# Substitutions in a nanobody designed against a HicB family antitoxin

The target is a type II toxin-antitoxin system HicB family antitoxin from Eubacteriales.

Target sequence: MKENYVYPAVFTKTEQGNIEITFLDFPEIIAEASSTDEALKTAQEALAISILGYLEEKRELPEASFLMEGVIYIQVWMPFFKNMAKEVYVRKSVTIPEWLDILAKKNSVNYSAALVKGIKSELGIEN

Starting nanobody, numbered sequentially rather than by an antibody scheme: QVQLQESGGGLVQAGGSLRLSCAASGNTSSISTMGWYRQAPGKEREFVAAITRSGRTKYADSVKGRFTISRDNAKNTVYLQMNSLKPEDTAVYYCASNYPKYWGQGTQVTVSS

Backbone model:
């Protein structure tokens, strides 16, 4: 099962100073980012979501175009995006200070939910 | 989640016009790009048009010059103005958002000769 996909994107500066993002092989994709720094992330998200749609519907993906100029090649690693959509959980063993464990038990804290929230916070991921 | 509701489909004679609407509700702050797709019986769903929040548009070659997509961000609504309709435009038209991540239930458009 293929995990990595690479497709050429075209970035175009708009009149408002945004970056328009399109893909030669995906006529349905048009996205915008407010800066160059955000444009790559936005392109990856748009491409990944479109690929997930093709895979869910069991459609054949477009063959990637190859152009020498005017494109930025965008790579997506699909296990990351599939896991986020399916919310696949893995077991982890962790240790915490005993005083914290006592308080958490007394207050009926859901350890798994707290851990997920803490990791998302460290990564800057919003729910 | 985001819910999309299409309206405005129907029967129209070739050469006529129809305007589709799609209202979004739910977590609408997460919607950036909205668009339209269509599926005729026995065919794969195909892209028709898309529009970004700032109004940038993209069209399938088969509808360029005949169809116009627009949106009202205050109403979270996207429109598809379909002019010069042909029998081959007959399909169920689906509203979609975010490349697409969310789908409406579809509205039937039938163009008679």

Nothing was measured in the laboratory; all structures and effects on binding are computed predictions.

(1) Thr57Gln replaces a residue in the binder's CDR2 loop that only grazes target Ile30. With this substitution, recognition of the target is predicted to continue essentially unaltered. Gln57 makes the same marginal contact, and the starting design remains the current lead.

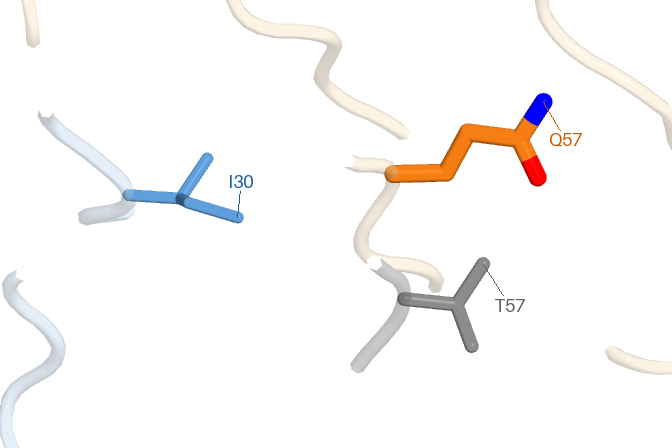
Thr57Gln beside target Ile30, with the old side chain in gray, the new one in orange and target residues in blue. In every panel, a dashed line is a polar contact in that particular model; the text counts only contacts that most of the models share.

(2) Lys58Phe replaces a CDR2 lysine that hydrogen-bonds to the backbone of target Pro27 and Ile29 and rests against Pro27 and Ile30. The change seems to hurt predicted binding and is dropped. Phe58 still meets Ile30, but its ring cannot donate those hydrogen bonds, a likely cause. Neighboring contacts also rearrange, with binder Thr52 and Ser54 losing their bonds to target Glu32.

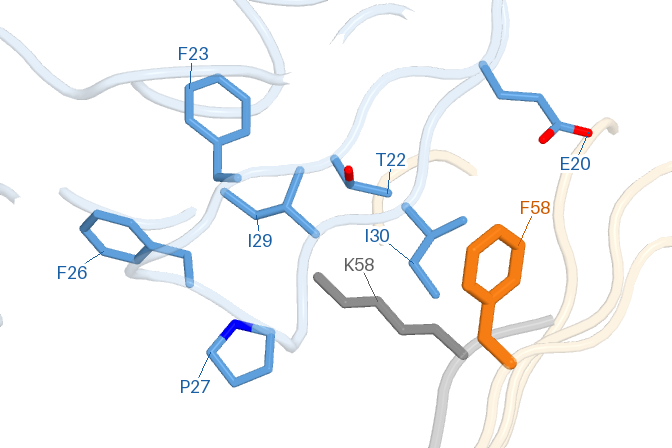
Lys58Phe with target Pro27, Ile29, Ile30 and their neighbors.

(3) Thr57Ile and Lys58Ile together replace the threonine near target Ile30 and the lysine bonded to the target loop. This variant's computed binding is far weaker than that of the current lead, and no reliable bound arrangement emerges. Loss of the lysine's hydrogen bonds is a plausible reason, although the two substitutions cannot be separated.

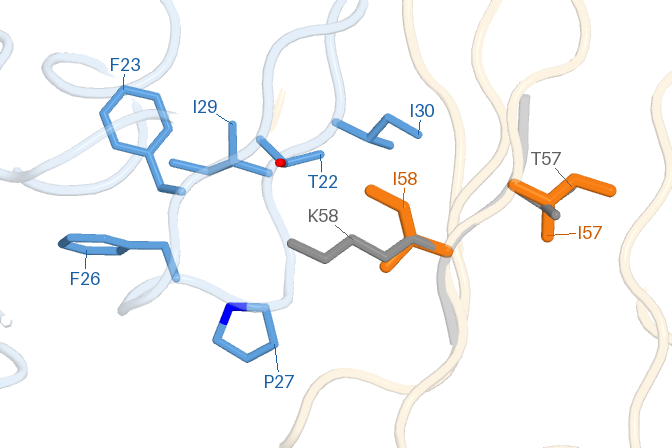
Thr57Ile and Lys58Ile laid onto the earlier design's pose, near target Pro27, Ile29 and Ile30.

(4) Lys101Ser shortens a CDR3 residue that just brushes target Ile49. If we introduce it, we see much looser binding in the model. The variant cannot be placed on the target with confidence, a loss that the lysine's slight contact does not explain. Lys101 stays.

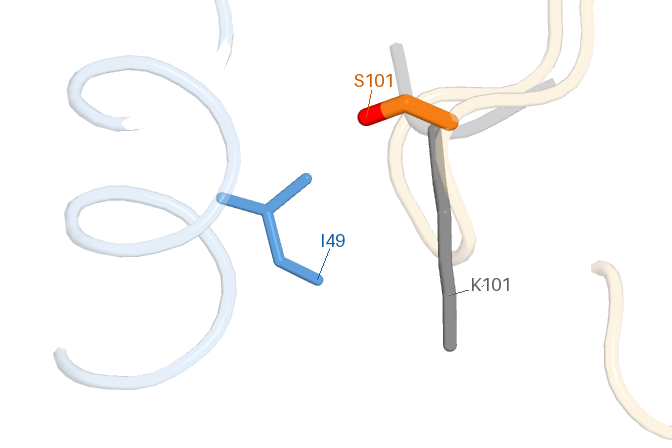
Lys101Ser laid onto the earlier design's pose, beside target Ile49.

(5) Thr52Tyr enlarges a CDR2 residue that lies against target Ile30 and Glu32 and hydrogen-bonds to the latter. Recognition is expected to stay about the same. The binder shifts, with Tyr52 against target Glu20 and Glu32. New backbone hydrogen bonds, linking binder Tyr37 to target Glu28 and binder Arg53 to target Glu32, may offset those lost. Thr52 is retained.

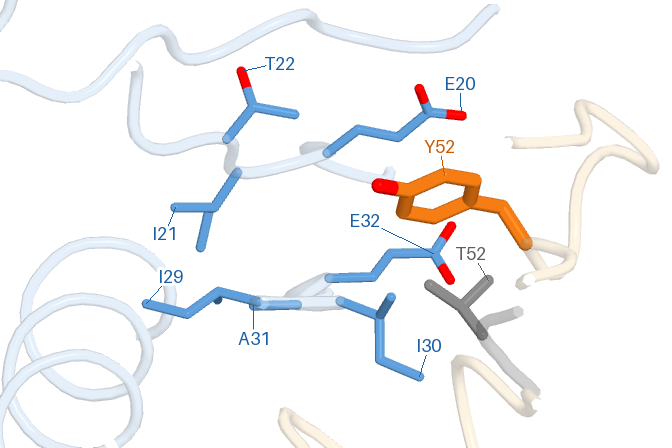
Thr52Tyr among target residues including Glu20, Ile30 and Glu32.

(6) Arg56Ser removes a CDR2 arginine that lies along target Thr14 and Glu20 and forms a salt bridge with Glu20. The change seems to do little to predicted binding. Ser56 hydrogen-bonds to Glu20, suggesting that a neutral polar contact suffices here. The current lead keeps Arg56.

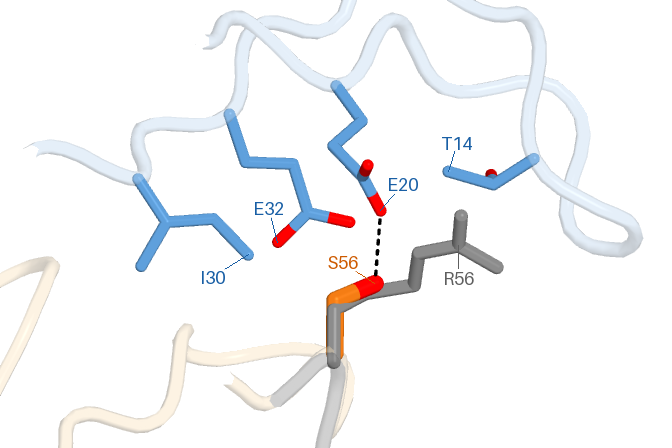
Arg56Ser with target Thr14, Glu20, Ile30 and Glu32.

(7) Ser32Asn alters a CDR1 residue with no persistent target contact, while Lys58Arg alters the lysine bonded to target Pro27 and Ile29. This variant's modelled binding is stronger, and it becomes the current lead. Asn32 hydrogen-bonds to the backbone of target Glu32, and Arg58 keeps the lysine's contacts while reaching target Thr22. Binder Thr52 also meets target Ala31. The longer reach of either new side chain, or both, could account for the gain.

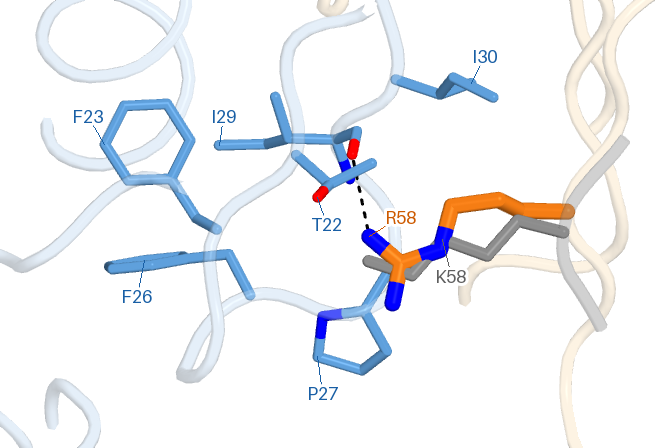
Lys58Arg with target residues including Thr22, Pro27, Ile29 and Ile30.

(8) Arg53Ser changes a CDR2 residue at the fringe of target Glu32, and Lys101Leu changes the CDR3 lysine, which now rests on target Ile49. Should both be made, recognition is predicted to deteriorate sharply. No dependable pose is found, so contacts cannot show which is responsible, and neither is kept.

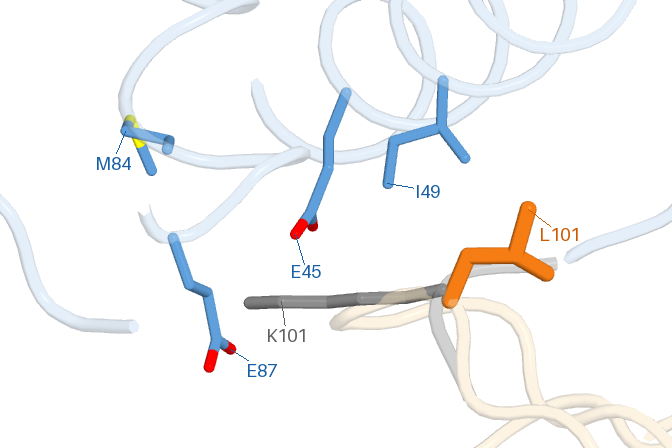
Lys101Leu laid onto the earlier design's pose, with target Glu45, Ile49, Met84 and Glu87.

(9) Lys101Leu is next made alone, again replacing the lysine on target Ile49. The change seems to hurt predicted binding badly and is discarded. Leu101 lies against target Ala85 instead, and binder Thr33 no longer packs against target Ile30. This substitution is thus enough for a loss like the preceding one. Since serine also fares poorly, the lysine's charge or length may help position CDR3.

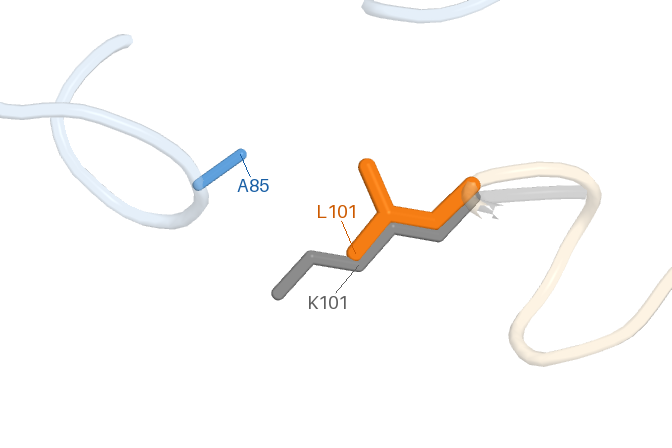
Lys101Leu beside target Ala85, with the old binder laid onto the new pose.

(10) Thr33Ser removes a methyl group from a CDR1 residue that touches target Ile30 and hydrogen-bonds to its backbone. This variant's computed binding is stronger than that of the current lead, which it replaces. Ser33 keeps both interactions, while binder Arg58 gains a bond to the backbone of target Phe23 and binder Tyr99 reaches target Ile29. The smaller side chain may let the neighboring loops settle closer.

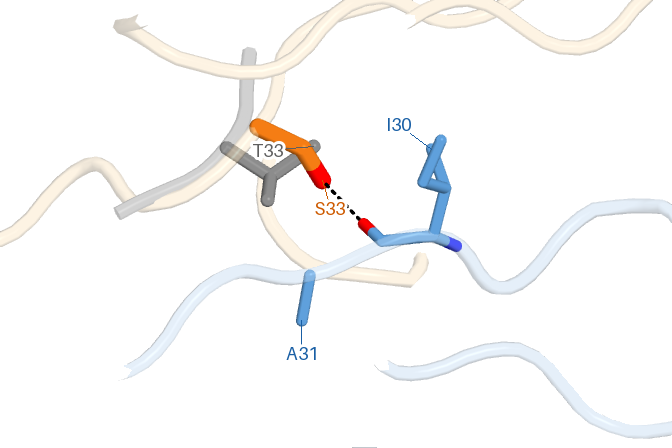
Thr33Ser beside target Ile30 and Ala31.

(11) Tyr99Lys replaces the CDR3 ring seated on target Ile29, Ala31, Ala46 and Ile49. If we introduce it, we see far looser predicted binding. Lys99 lies along target Thr42, Glu45 and Ile49 and forms a salt bridge with Glu45. That charge pair apparently cannot make up for uncovering a hydrophobic patch, and Tyr99 stays.

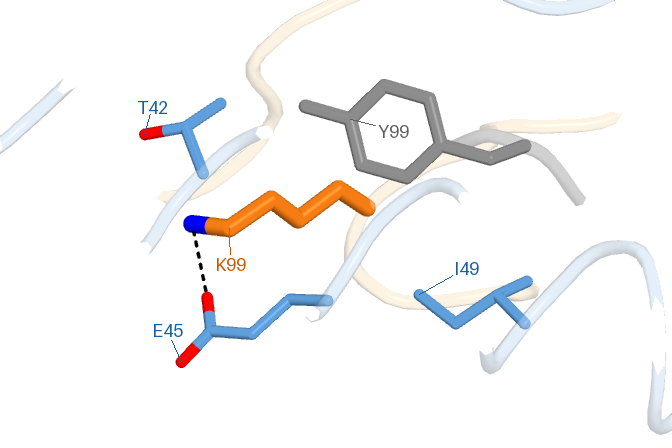
Tyr99Lys with target Thr42, Glu45 and Ile49, the old binder laid onto the new pose.

(12) Asn98Ile changes a CDR3 residue in only glancing contact with target Ile49. Should it be made, recognition is expected to deteriorate greatly. Ile98 itself scarcely engages the target, but binder Tyr99 leaves target Ile29 and Ala31 for Glu45. Asn98, which is retained, may support the loop shape that aims the tyrosine at its patch.

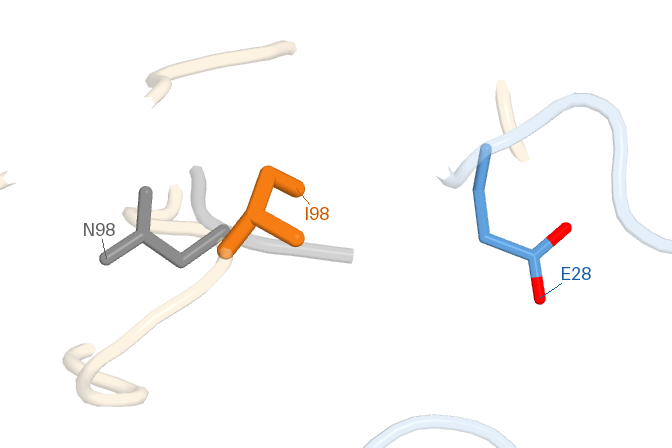
Asn98Ile near target Glu28.

(13) Asn32Thr replaces the asparagine that touches target Ala31 and bonds to the Glu32 backbone. Arg58Lys accompanies it, replacing the arginine bonded to the backbone of target Phe23, Phe26, Pro27 and Ile29. The pair seems to hurt modelled binding severely and is dropped. Thr32 has no lasting contact, and Lys58 no longer reaches target Thr22, Phe23 or Phe26. Lost backbone hydrogen bonds at either position could be responsible.

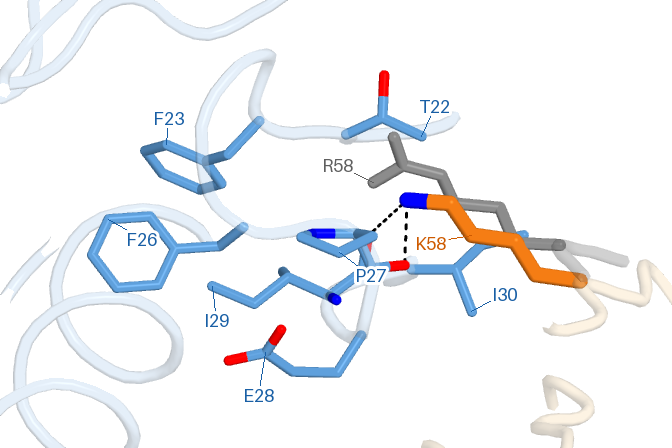
Arg58Lys with target residues including Phe23, Phe26, Pro27 and Ile29.

(14) Tyr99Ser removes the ring covering target Ile29, Ala31, Ala46 and Ile49. This variant's predicted binding is much weaker than that of the current lead, which stands. Ser99 only skims target Glu45, Ala46 and Ile49. Together with the lysine result, this suggests that the patch needs a broad nonpolar surface.

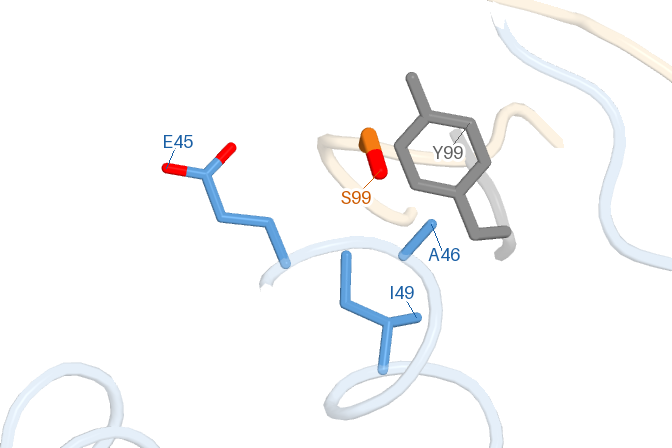
Tyr99Ser with target Glu45, Ala46 and Ile49, the old binder laid onto the new pose.

(15) Pro100Tyr replaces a CDR3 proline that hardly reaches target Ile49. If we introduce it, we see tighter computed binding, and the variant becomes the current lead. Tyr100 fits against target Glu28, Ser50, Gly53 and Tyr54 and hydrogen-bonds to Arg59. Binder framework residue Arg45 gains a salt bridge to target Glu57 and a bond from its backbone to target Arg59. The ring probably fills space beside the small helix residues that proline leaves empty.

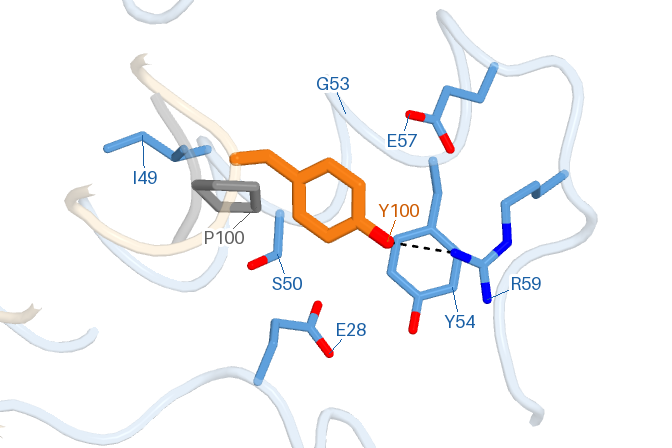
Pro100Tyr with target residues including Glu28, Ser50, Gly53, Tyr54 and Arg59.

(16) Thr57Val exchanges a hydroxyl for a methyl group on the CDR2 residue grazing target Ile30. Recognition is predicted to continue much as before. Val57 is equally peripheral, which, as with glutamine, suggests that this side chain contributes little. The current lead is unchanged.

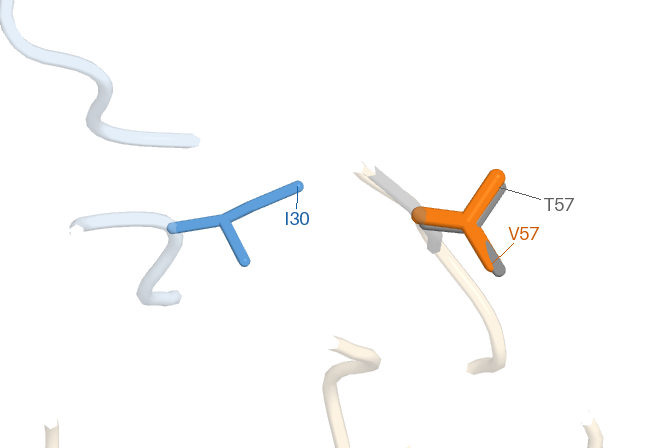
Thr57Val beside target Ile30.

(17) Tyr100Arg replaces the ring that contacts target Glu28, Ser50, Gly53, Tyr54 and Arg59. The change seems to leave modelled binding about level. Arg100 covers much the same surface, forms salt bridges with target Glu28 and Glu57, and hydrogen-bonds to Tyr54. These gains may be cancelled by the like charge of nearby target Arg59 and the loss of binder Arg45's bridge to Glu57. Tyr100 is kept.

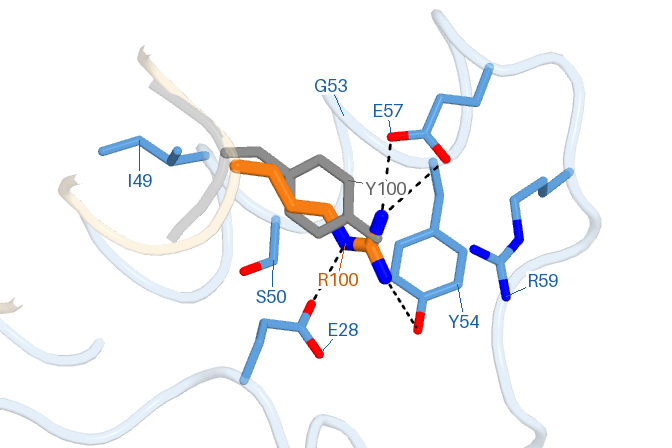
Tyr100Arg with target residues including Glu28, Tyr54, Glu57 and Arg59.

(18) Arg53Val and Ser54Lys alter adjacent CDR2 residues, the first brushing target Glu32 and the second hydrogen-bonding to it. This variant's expected binding is far weaker than that of the current lead, and it is set aside. Val53 makes no stable contact, and Lys54 only grazes Glu32. Binder Asn32 and Ser33 also lose their bonds to the target backbone, so the pair probably unseats CDR1 too, though neither substitution is isolated.

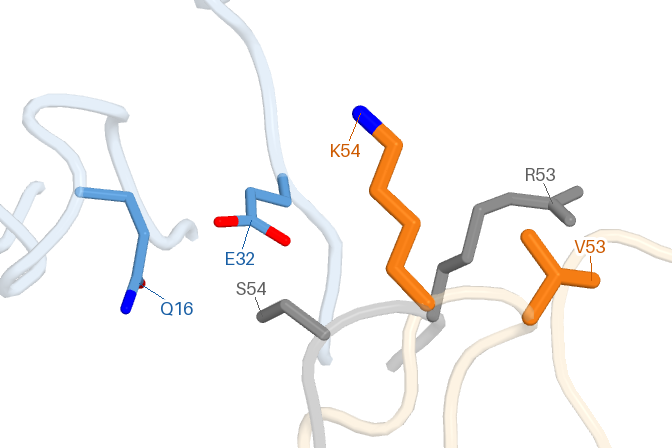
Arg53Val and Ser54Lys with target Gln16 and Glu32.

(19) Asn98Ala and Tyr100Asp replace the asparagine near target Ile49 and the ring lying against the target helix. If we introduce both, we see much looser predicted binding, and neither is adopted. Ala98 and Asp100 make only faint contacts, with target Glu28 and Ile49 respectively. Lost ring packing, a negative charge near target glutamates and an altered loop shape could each contribute.

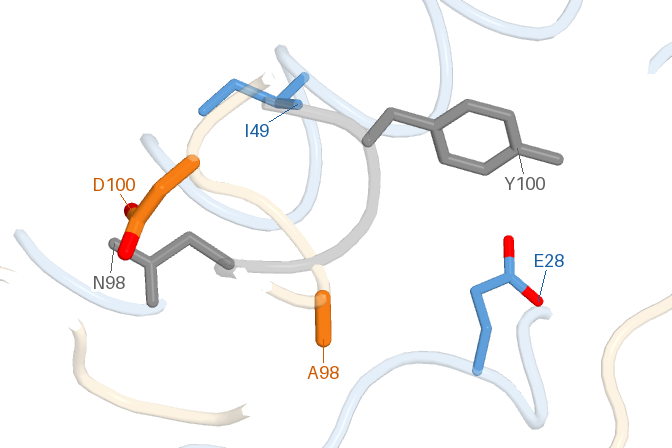
Asn98Ala and Tyr100Asp with target Glu28 and Ile49, the old binder laid onto the new pose.

The best design overall is variant 15, which carries Ser32Asn, Thr33Ser, Lys58Arg and Pro100Tyr. It is predicted to bind far better than the starting nanobody, and its interface is modelled with confidence.

Final sequence: QVQLQESGGGLVQAGGSLRLSCAASGNTSSINSMGWYRQAPGKEREFVAAITRSGRTRYADSVKGRFTISRDNAKNTVYLQMNSLKPEDTAVYYCASNYYKYWGQGTQVTVSS

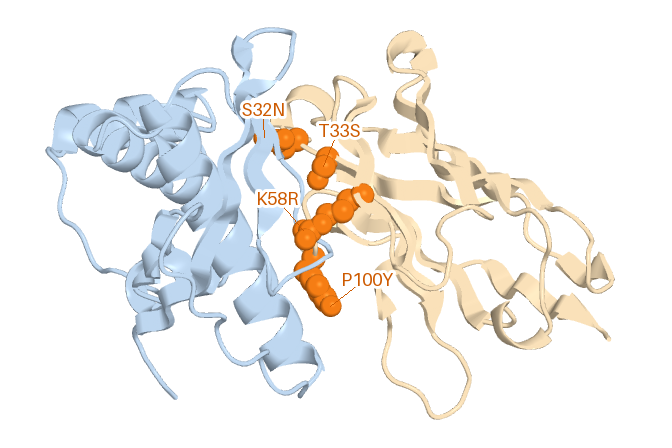
The whole final complex, with the target in pale blue, the binder in pale orange and the side chains that differ from the start as orange spheres.

The predictions favor a binder that hydrogen-bonds to the target's backbone between Phe23 and Glu32. Arg58 supplies a long donor to the loop, while Asn32 and the small Ser33 engage target Glu32 and Ile30, although positions 32 and 58 improve only in a joint test. Binder Thr52 and Ser54 add bonds to the Glu32 side chain. In CDR3, the predictions favor an aromatic ring at position 99 over target Ile29, Ala31, Ala46 and Ile49, and a large side chain at position 100, tyrosine or arginine, against the helix around target Gly53. The framework completes the interface, with Tyr37 and Phe47 against target Glu28, and Glu44 and Arg45 paired with target Arg59 and Glu57.

Binder positions 52, 56 and 57 tolerate the single substitutions tried. The predictions disfavor hydrophobic residues at 58, lysine or serine at 99, and the paired changes tried at 53 and 54 or at 98 and 100. They also favor keeping Asn98 and Lys101, whose replacement costs far more predicted binding than their modest contacts would suggest.